Researcher: The target is a UPF0033 domain-containing protein from Emcibacteraceae.

Target sequence: MKVNNPADVAGGKSAPLDLDVRGHKCPIPILRLRRCLEGQAAGTYIRITATDPMTQIDIPHFCQQAGHMLIEQTEIGENLYFLIKKTGD

Starting nanobody, numbered sequentially along the chain: QVQLVESGGGLVQAGGSLRLSCAASGITGIIILSGWYRQAPGKERELVAGIDYRRDAPYYADSVKGRFTISRDNAKNTVYLQMNSLKPEDTAVYYCAAYIREYGYIAYWGQGTQVTVSS

This is the structural model for those sequences.
Amino acid sequence: MKVNNPADVAGGKSAPLDLDVRGHKCPIPILRLRRCLEGQAAGTYIRITATDPMTQIDIPHFCQQAGHMLIEQTEIGENLYFLIKKTGD
Amino acid sequence: QVQLVESGGGLVQAGGSLRLSCAASGITGIIILSGWYRQAPGKERELVAGIDYRRDAPYYADSVKGRFTISRDNAKNTVYLQMNSLKPEDTAVYYCAAYIREYGYIAYWGQGTQVTVSS
Repeated sequence: MKVNNPADVAGGKSAPLDLDVRGHKCPIPILRLRRCLEGQAAGTYIRITATDPMTQIDIPHFCQQAGHMLIEQTEIGENLYFLIKKTGD
Repeated sequence: QVQLVESGGGLVQAGGSLRLSCAASGITGIIILSGWYRQAPGKERELVAGIDYRRDAPYYADSVKGRFTISRDNAKNTVYLQMNSLKPEDTAVYYCAAYIREYGYIAYWGQGTQVTVSS
């Protein structure tokens, strides 16, 4: 049986959408995140992979200003990982 | 508690220069990154210049490259933005921000300083 949302995974919620912005520098990661979110319903999870260190300031700020939830933020080697949830408002 | 305080803003004619300062106090961790952002009326806040303390490598937005210089004085926990060849398009509130490693991912922001460039 096919899941209508390709981001769906086990557990009954939508799987995170993957947004890969590695190699991009500010402002590109934020611009791409904003565009990605404009197409998504509230409750969608976005998993972001970045390499620009400034995303460690930009992404939390964007989430705070736009009212989205920053669920996780980790650094492994040169890669930066963020998990956010788009809120309804 | 960490506080970032910007200073050095003001009114300047096009072609002029200003130097912004951002003094950090109350730091209990290590500053990893600092940045200068700006927000013009009706626009979103954008990164202008940043510096990664571990790499000592500055970053500049294309719109300011060659005109603005970010620098720091670690002894004073202060970051600077030297702004040369100012244009009316540079008019904005300028904010400093710092990413500080303490108990996680904590970014701190200053209150902002107004820069107005008249023609």

Modeller: All structures, and all verdicts on whether binding rises, falls or holds, are computed rather than measured.

Researcher: Is the S34→R candidate worse at binding the target than the starting design?

Modeller: Yes, it is predicted to be worse. The binder's S34, in CDR1, only grazes the target's M54. With arginine there, no reliable binding pose emerges, perhaps because a long, charged side chain fits poorly beside methionine.

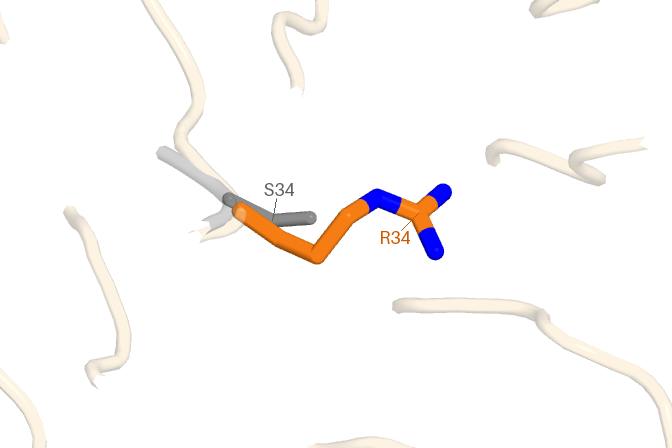
S34→R, with no target residue near enough to draw; close-ups show old side chains gray, new ones orange and target residues blue. Dashes in these pictures mark polar contacts in a single prediction; the description keeps to bonds found in a majority of the models.

Researcher: Does L33→P/Y99→F weaken or strengthen binding?

Modeller: It weakens predicted binding greatly, leaving the pose uncertain. L33 in CDR1 rests on the target's P53, Q56 and I57, and Y99 in CDR3 shares the last two. Proline constrains the backbone and phenylalanine lacks tyrosine's hydroxyl, but their effects can't be separated.

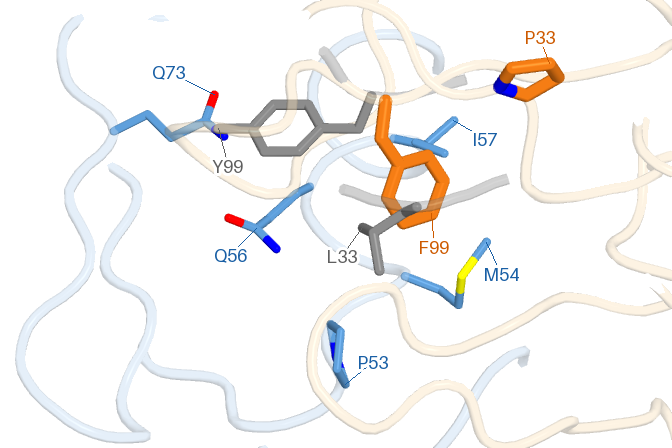
L33→P/Y99→F overlaid on the earlier pose, with target P53, M54, Q56, I57 and Q73.

Researcher: Does A107→V make the binder stickier?

Modeller: Yes, stickier in the prediction. This CDR3 position lies against the target's I57 before and after. Valine's extra methyl groups probably cover that hydrophobic helix residue more fully. This candidate becomes the running best.

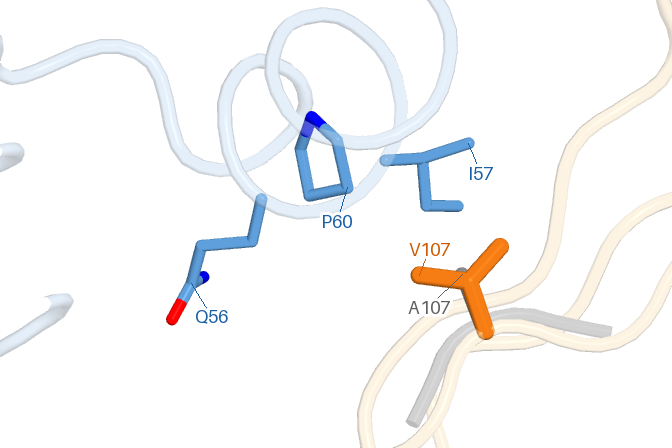
A107→V with target Q56, I57 and P60.

Researcher: How would you characterise the effect of P58→T?

Modeller: Favourable: modelled binding improves, and the edit is carried forward. Neither residue at this CDR2 position keeps contact with the target, but the neighbouring Y59 now settles against the target's M54. Removing proline's constraint may let the backbone place that tyrosine better.

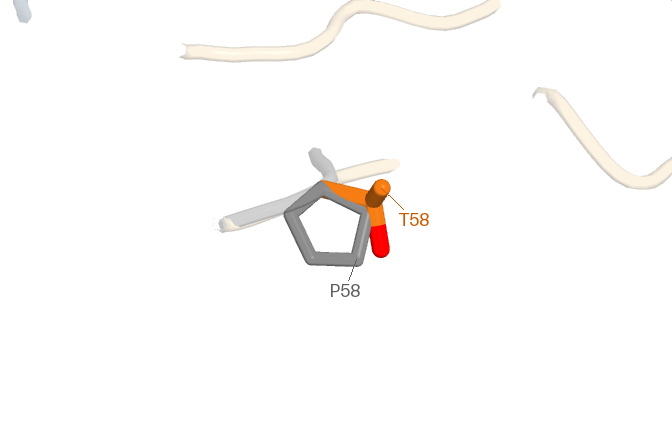
P58→T, with no target residue within drawing range.

Researcher: Is the G50→H candidate worse at binding than the running best?

Modeller: Yes, far worse by prediction. G50 in CDR2 only brushes the target's M54. Histidine packs against it, but the binder's Y59 loses M54 and its R45 loses the target's H61. The added ring seems to displace more useful contacts.

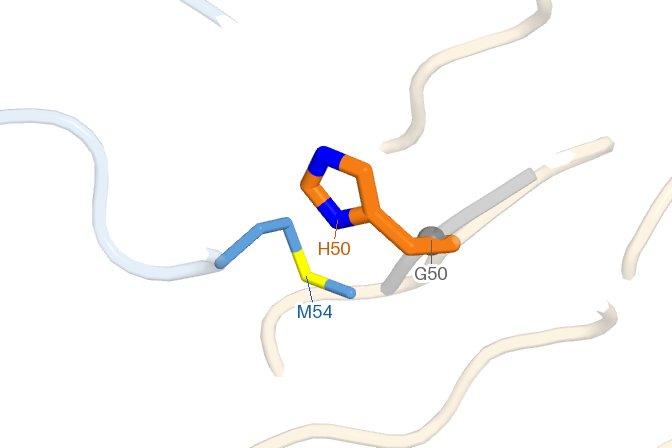
G50→H with target M54.

Researcher: Does the R54→F candidate bind the target less well than the running best?

Modeller: Yes, it is expected to bind much less well. The binder's R54, in CDR2, forms a salt bridge with E75 on a target strand. Uncharged phenylalanine can't replace that pairing and finds no lasting contact of its own.

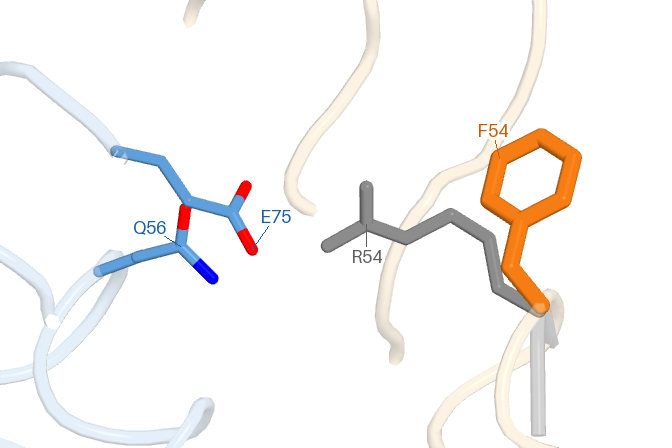
R54→F with target Q56 and E75.

Researcher: Is binding weakened or strengthened by L33→F/S34→K?

Modeller: Sharply weakened in the model, with no dependable pose. In the running best, L33 fits against the target's P53, M54 and I57, while S34 skims M54. Both replacements are larger and lysine adds charge, so crowding is plausible, though either edit could be responsible.

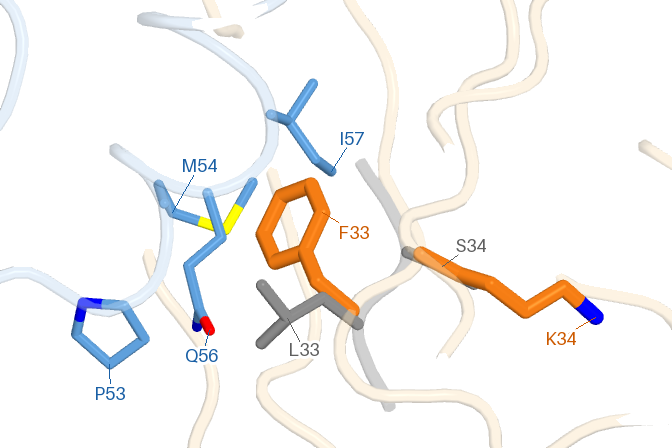
L33→F/S34→K overlaid on the earlier pose, with target P53, M54, Q56 and I57.

Researcher: Would R54→Q give a stickier binder?

Modeller: No, it is computed to be less sticky. Glutamine is polar but shorter and neutral, and makes no steady contact in place of the salt bridge to the target's E75. The binder's L33 also slips off the target's M54. Polarity alone appears insufficient.

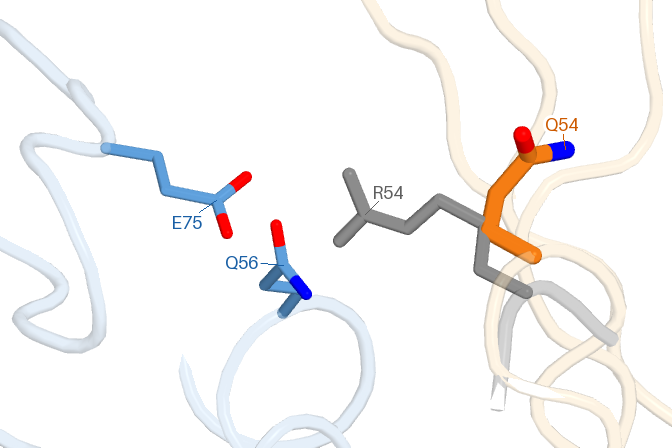
R54→Q with target Q56 and E75.

Researcher: What is the effect of R54→V?

Modeller: Strongly unfavourable for predicted binding. Valine has neither the reach nor the charge to pair with the target's E75, and it gains no other stable partner.

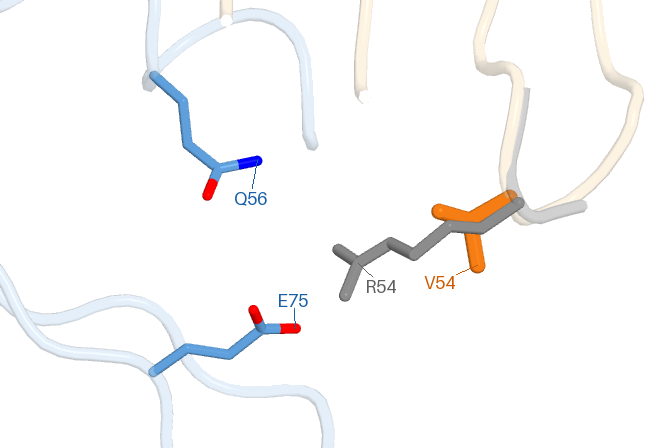
R54→V with target Q56 and E75.

Researcher: Is L33→Y/Y59→F worse at binding than the running best?

Modeller: Yes, it is predicted to be far worse, and can't be placed confidently on the target. Both original residues lean on the target's M54, with L33 also covering P53 and I57. Position 59 only loses a hydroxyl, so bulk at 33 is the likelier cause, though it isn't isolated.

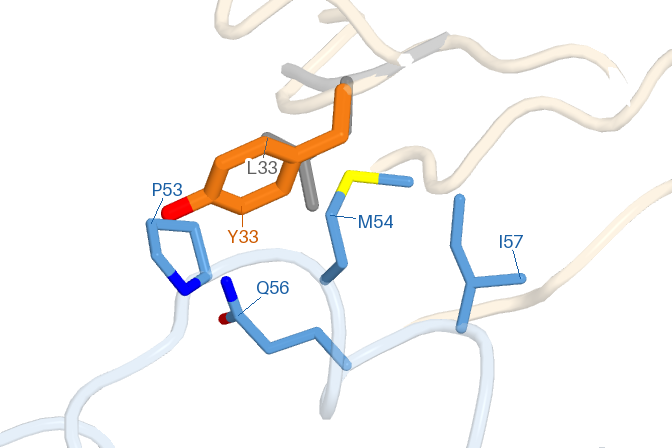
L33→Y overlaid on the earlier pose, with target P53, M54, Q56 and I57.

Researcher: Does Y59→V/V107→L weaken or strengthen binding?

Modeller: It weakens computed binding considerably. Valine at 59 still meets the target's M54, though it offers less surface than tyrosine. V107 touches the target's I57 and P60 in the running best, whereas leucine keeps only I57. Either change might loosen the fit.

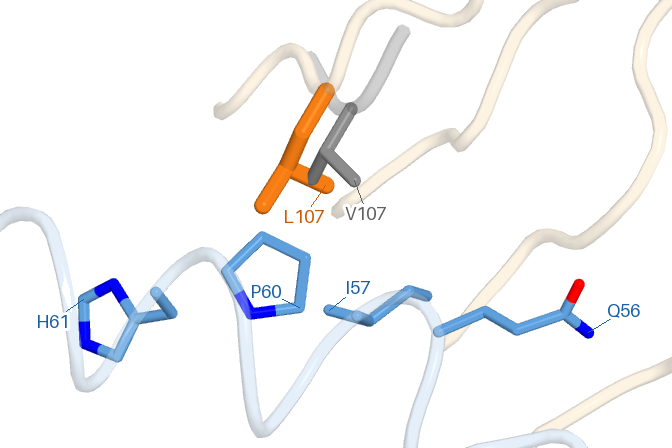
V107→L with target Q56, I57, P60 and H61.

Researcher: Does L33→Y/Y59→V make the binder stickier?

Modeller: No, far less sticky in the model, with the pose unresolved. This enlarges the residue over the target's P53, M54 and I57 while shrinking another that covers M54. Both edits have appeared in other poorly predicted pairs, so neither can be singled out.

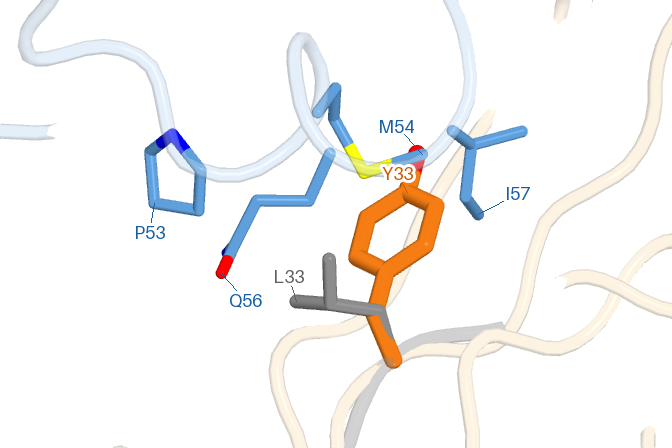
L33→Y laid onto the earlier pose, beside target P53, M54, Q56 and I57.

Researcher: Characterise the effect of R54→L/Y59→E.

Modeller: Unfavourable: predicted binding suffers. Leucine gives up the salt bridge to the target's E75 and holds no steady contact. Glutamate at 59 still lies against the target's M54, but brings negative charge near the target's D52, which probably repels it. The contacts don't explain why the loss is milder than with R54→F or R54→V.

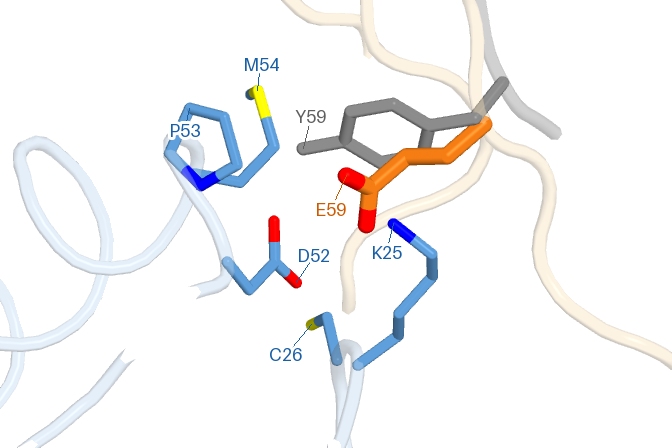
Y59→E with target K25, C26, D52, P53 and M54.

Researcher: Is the Y99→L/Y105→L candidate worse at binding than the running best?

Modeller: No, it is predicted to be better, and becomes the running best. Y99 packs against the target's Q56 and I57 and hydrogen-bonds to Q56 and Q73. Leucine keeps the packing without those bonds. Y105, also in CDR3, has no steady contact by this stage, and its replacement lightly touches Q56 and Q73. Smaller side chains may seat the loop better, but the contacts don't clearly explain the gain, and the credit belongs to the pair.

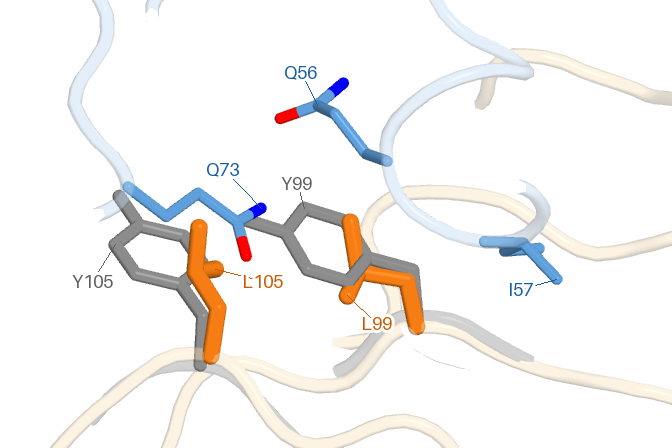
Y99→L/Y105→L with target Q56, I57 and Q73.

Researcher: Does R54→H/R55→Y strengthen or weaken binding?

Modeller: It weakens modelled binding severely, and no convincing pose remains. The binder's R55 only grazes the target's P53, while R54 supplies the bridge to E75. Histidine is shorter and mostly neutral, so losing that bridge would fit the other edits at 54, although the tyrosine may contribute.

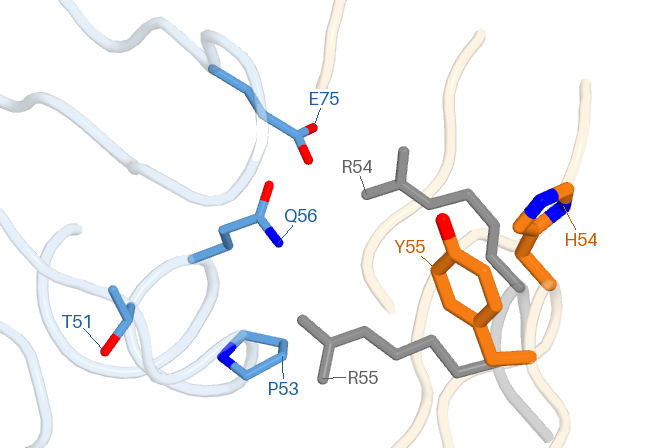
R54→H/R55→Y with target T51, P53, Q56 and E75.

Researcher: Is the binder stickier with G50→V?

Modeller: No, it is expected to be much less sticky, with no trustworthy pose. Glycine just brushes the target's M54, and valine adds branched bulk there. Together with the histidine result, this suggests little room for a side chain, even a hydrophobic one.

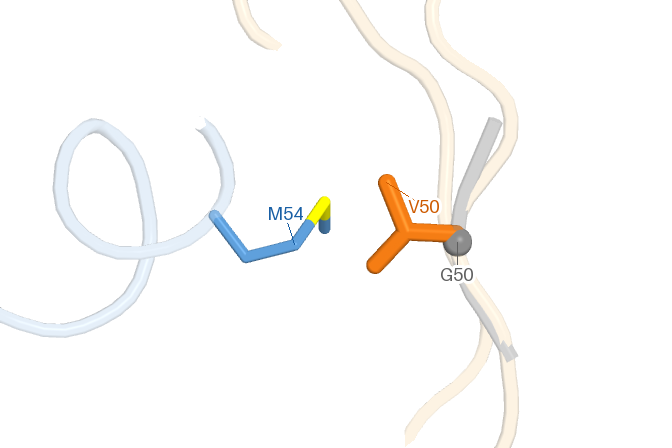
G50→V overlaid on the earlier pose, with target M54.

Researcher: What effect does L105→P/V107→M have?

Modeller: A very unfavourable one on predicted binding. Proline loses leucine's light contact with the target's Q56 and Q73 and may distort CDR3. Methionine keeps the target's I57 but loses P60, as leucine did at 107. Their separate costs are unknown.

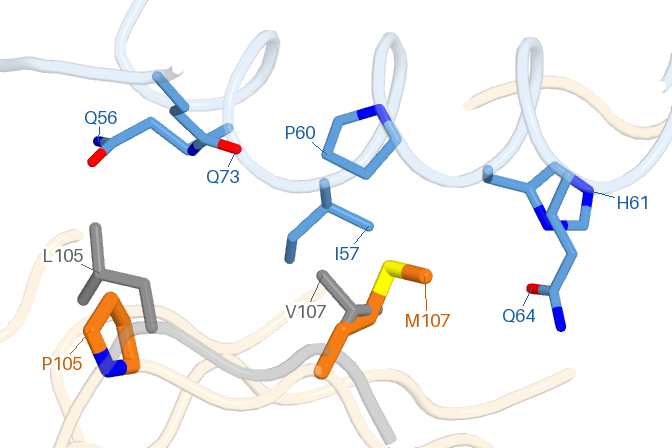
L105→P/V107→M with target Q56, I57, P60, H61, Q64 and Q73.

Researcher: Which design is best overall?

Modeller: The one carrying P58→T/Y99→L/Y105→L/A107→V. It is predicted to bind far better than the starting design, with moderate confidence in its modelled interface.

Final sequence: QVQLVESGGGLVQAGGSLRLSCAASGITGIIILSGWYRQAPGKERELVAGIDYRRDATYYADSVKGRFTISRDNAKNTVYLQMNSLKPEDTAVYYCAALIREYGLIVYWGQGTQVTVSS

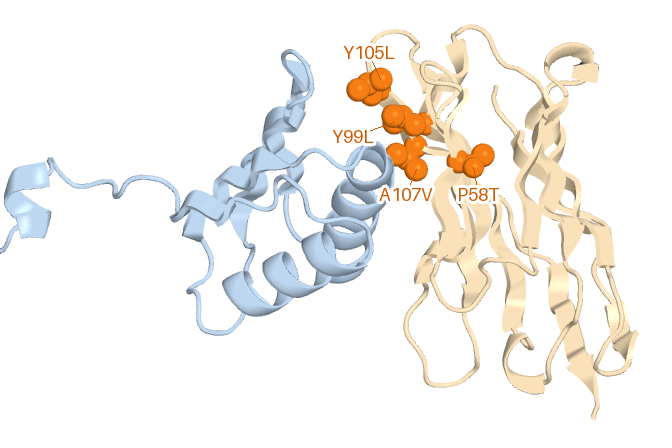
The final complex, with the target pale blue, the binder pale orange and side chains that differ from the start as orange spheres.

Researcher: What does this target want from a binder?

Modeller: The predictions favour close hydrophobic packing around the target's helical residues, especially I57 and M54. The binder's L33, Y37, A97, L99, V107 and W109 surround I57, while L33, L47 and Y59 cover M54. Compact valine suits 107, where it also reaches the target's P60. Leucines at 99 and 105 are favoured as a pair, and threonine is preferred to proline at 58.

Polar contacts complete the modelled interface. The binder's R54 pairs with the target's E75, and every candidate replacing it fares worse, so a long, positive side chain seems preferred. In the framework, the binder's E44 pairs with the target's R34, Y37 hydrogen-bonds to D58, and R45 and W109 rest on H61, though no edit tests these.

The predictions argue against replacing the binder's G50 with anything bulky, or its S34 with a long, charged residue. Less certainly, because the edits come in pairs, they discourage aromatics at 33, proline at 33 or 105, longer side chains at 107, and a small or acidic residue at 59.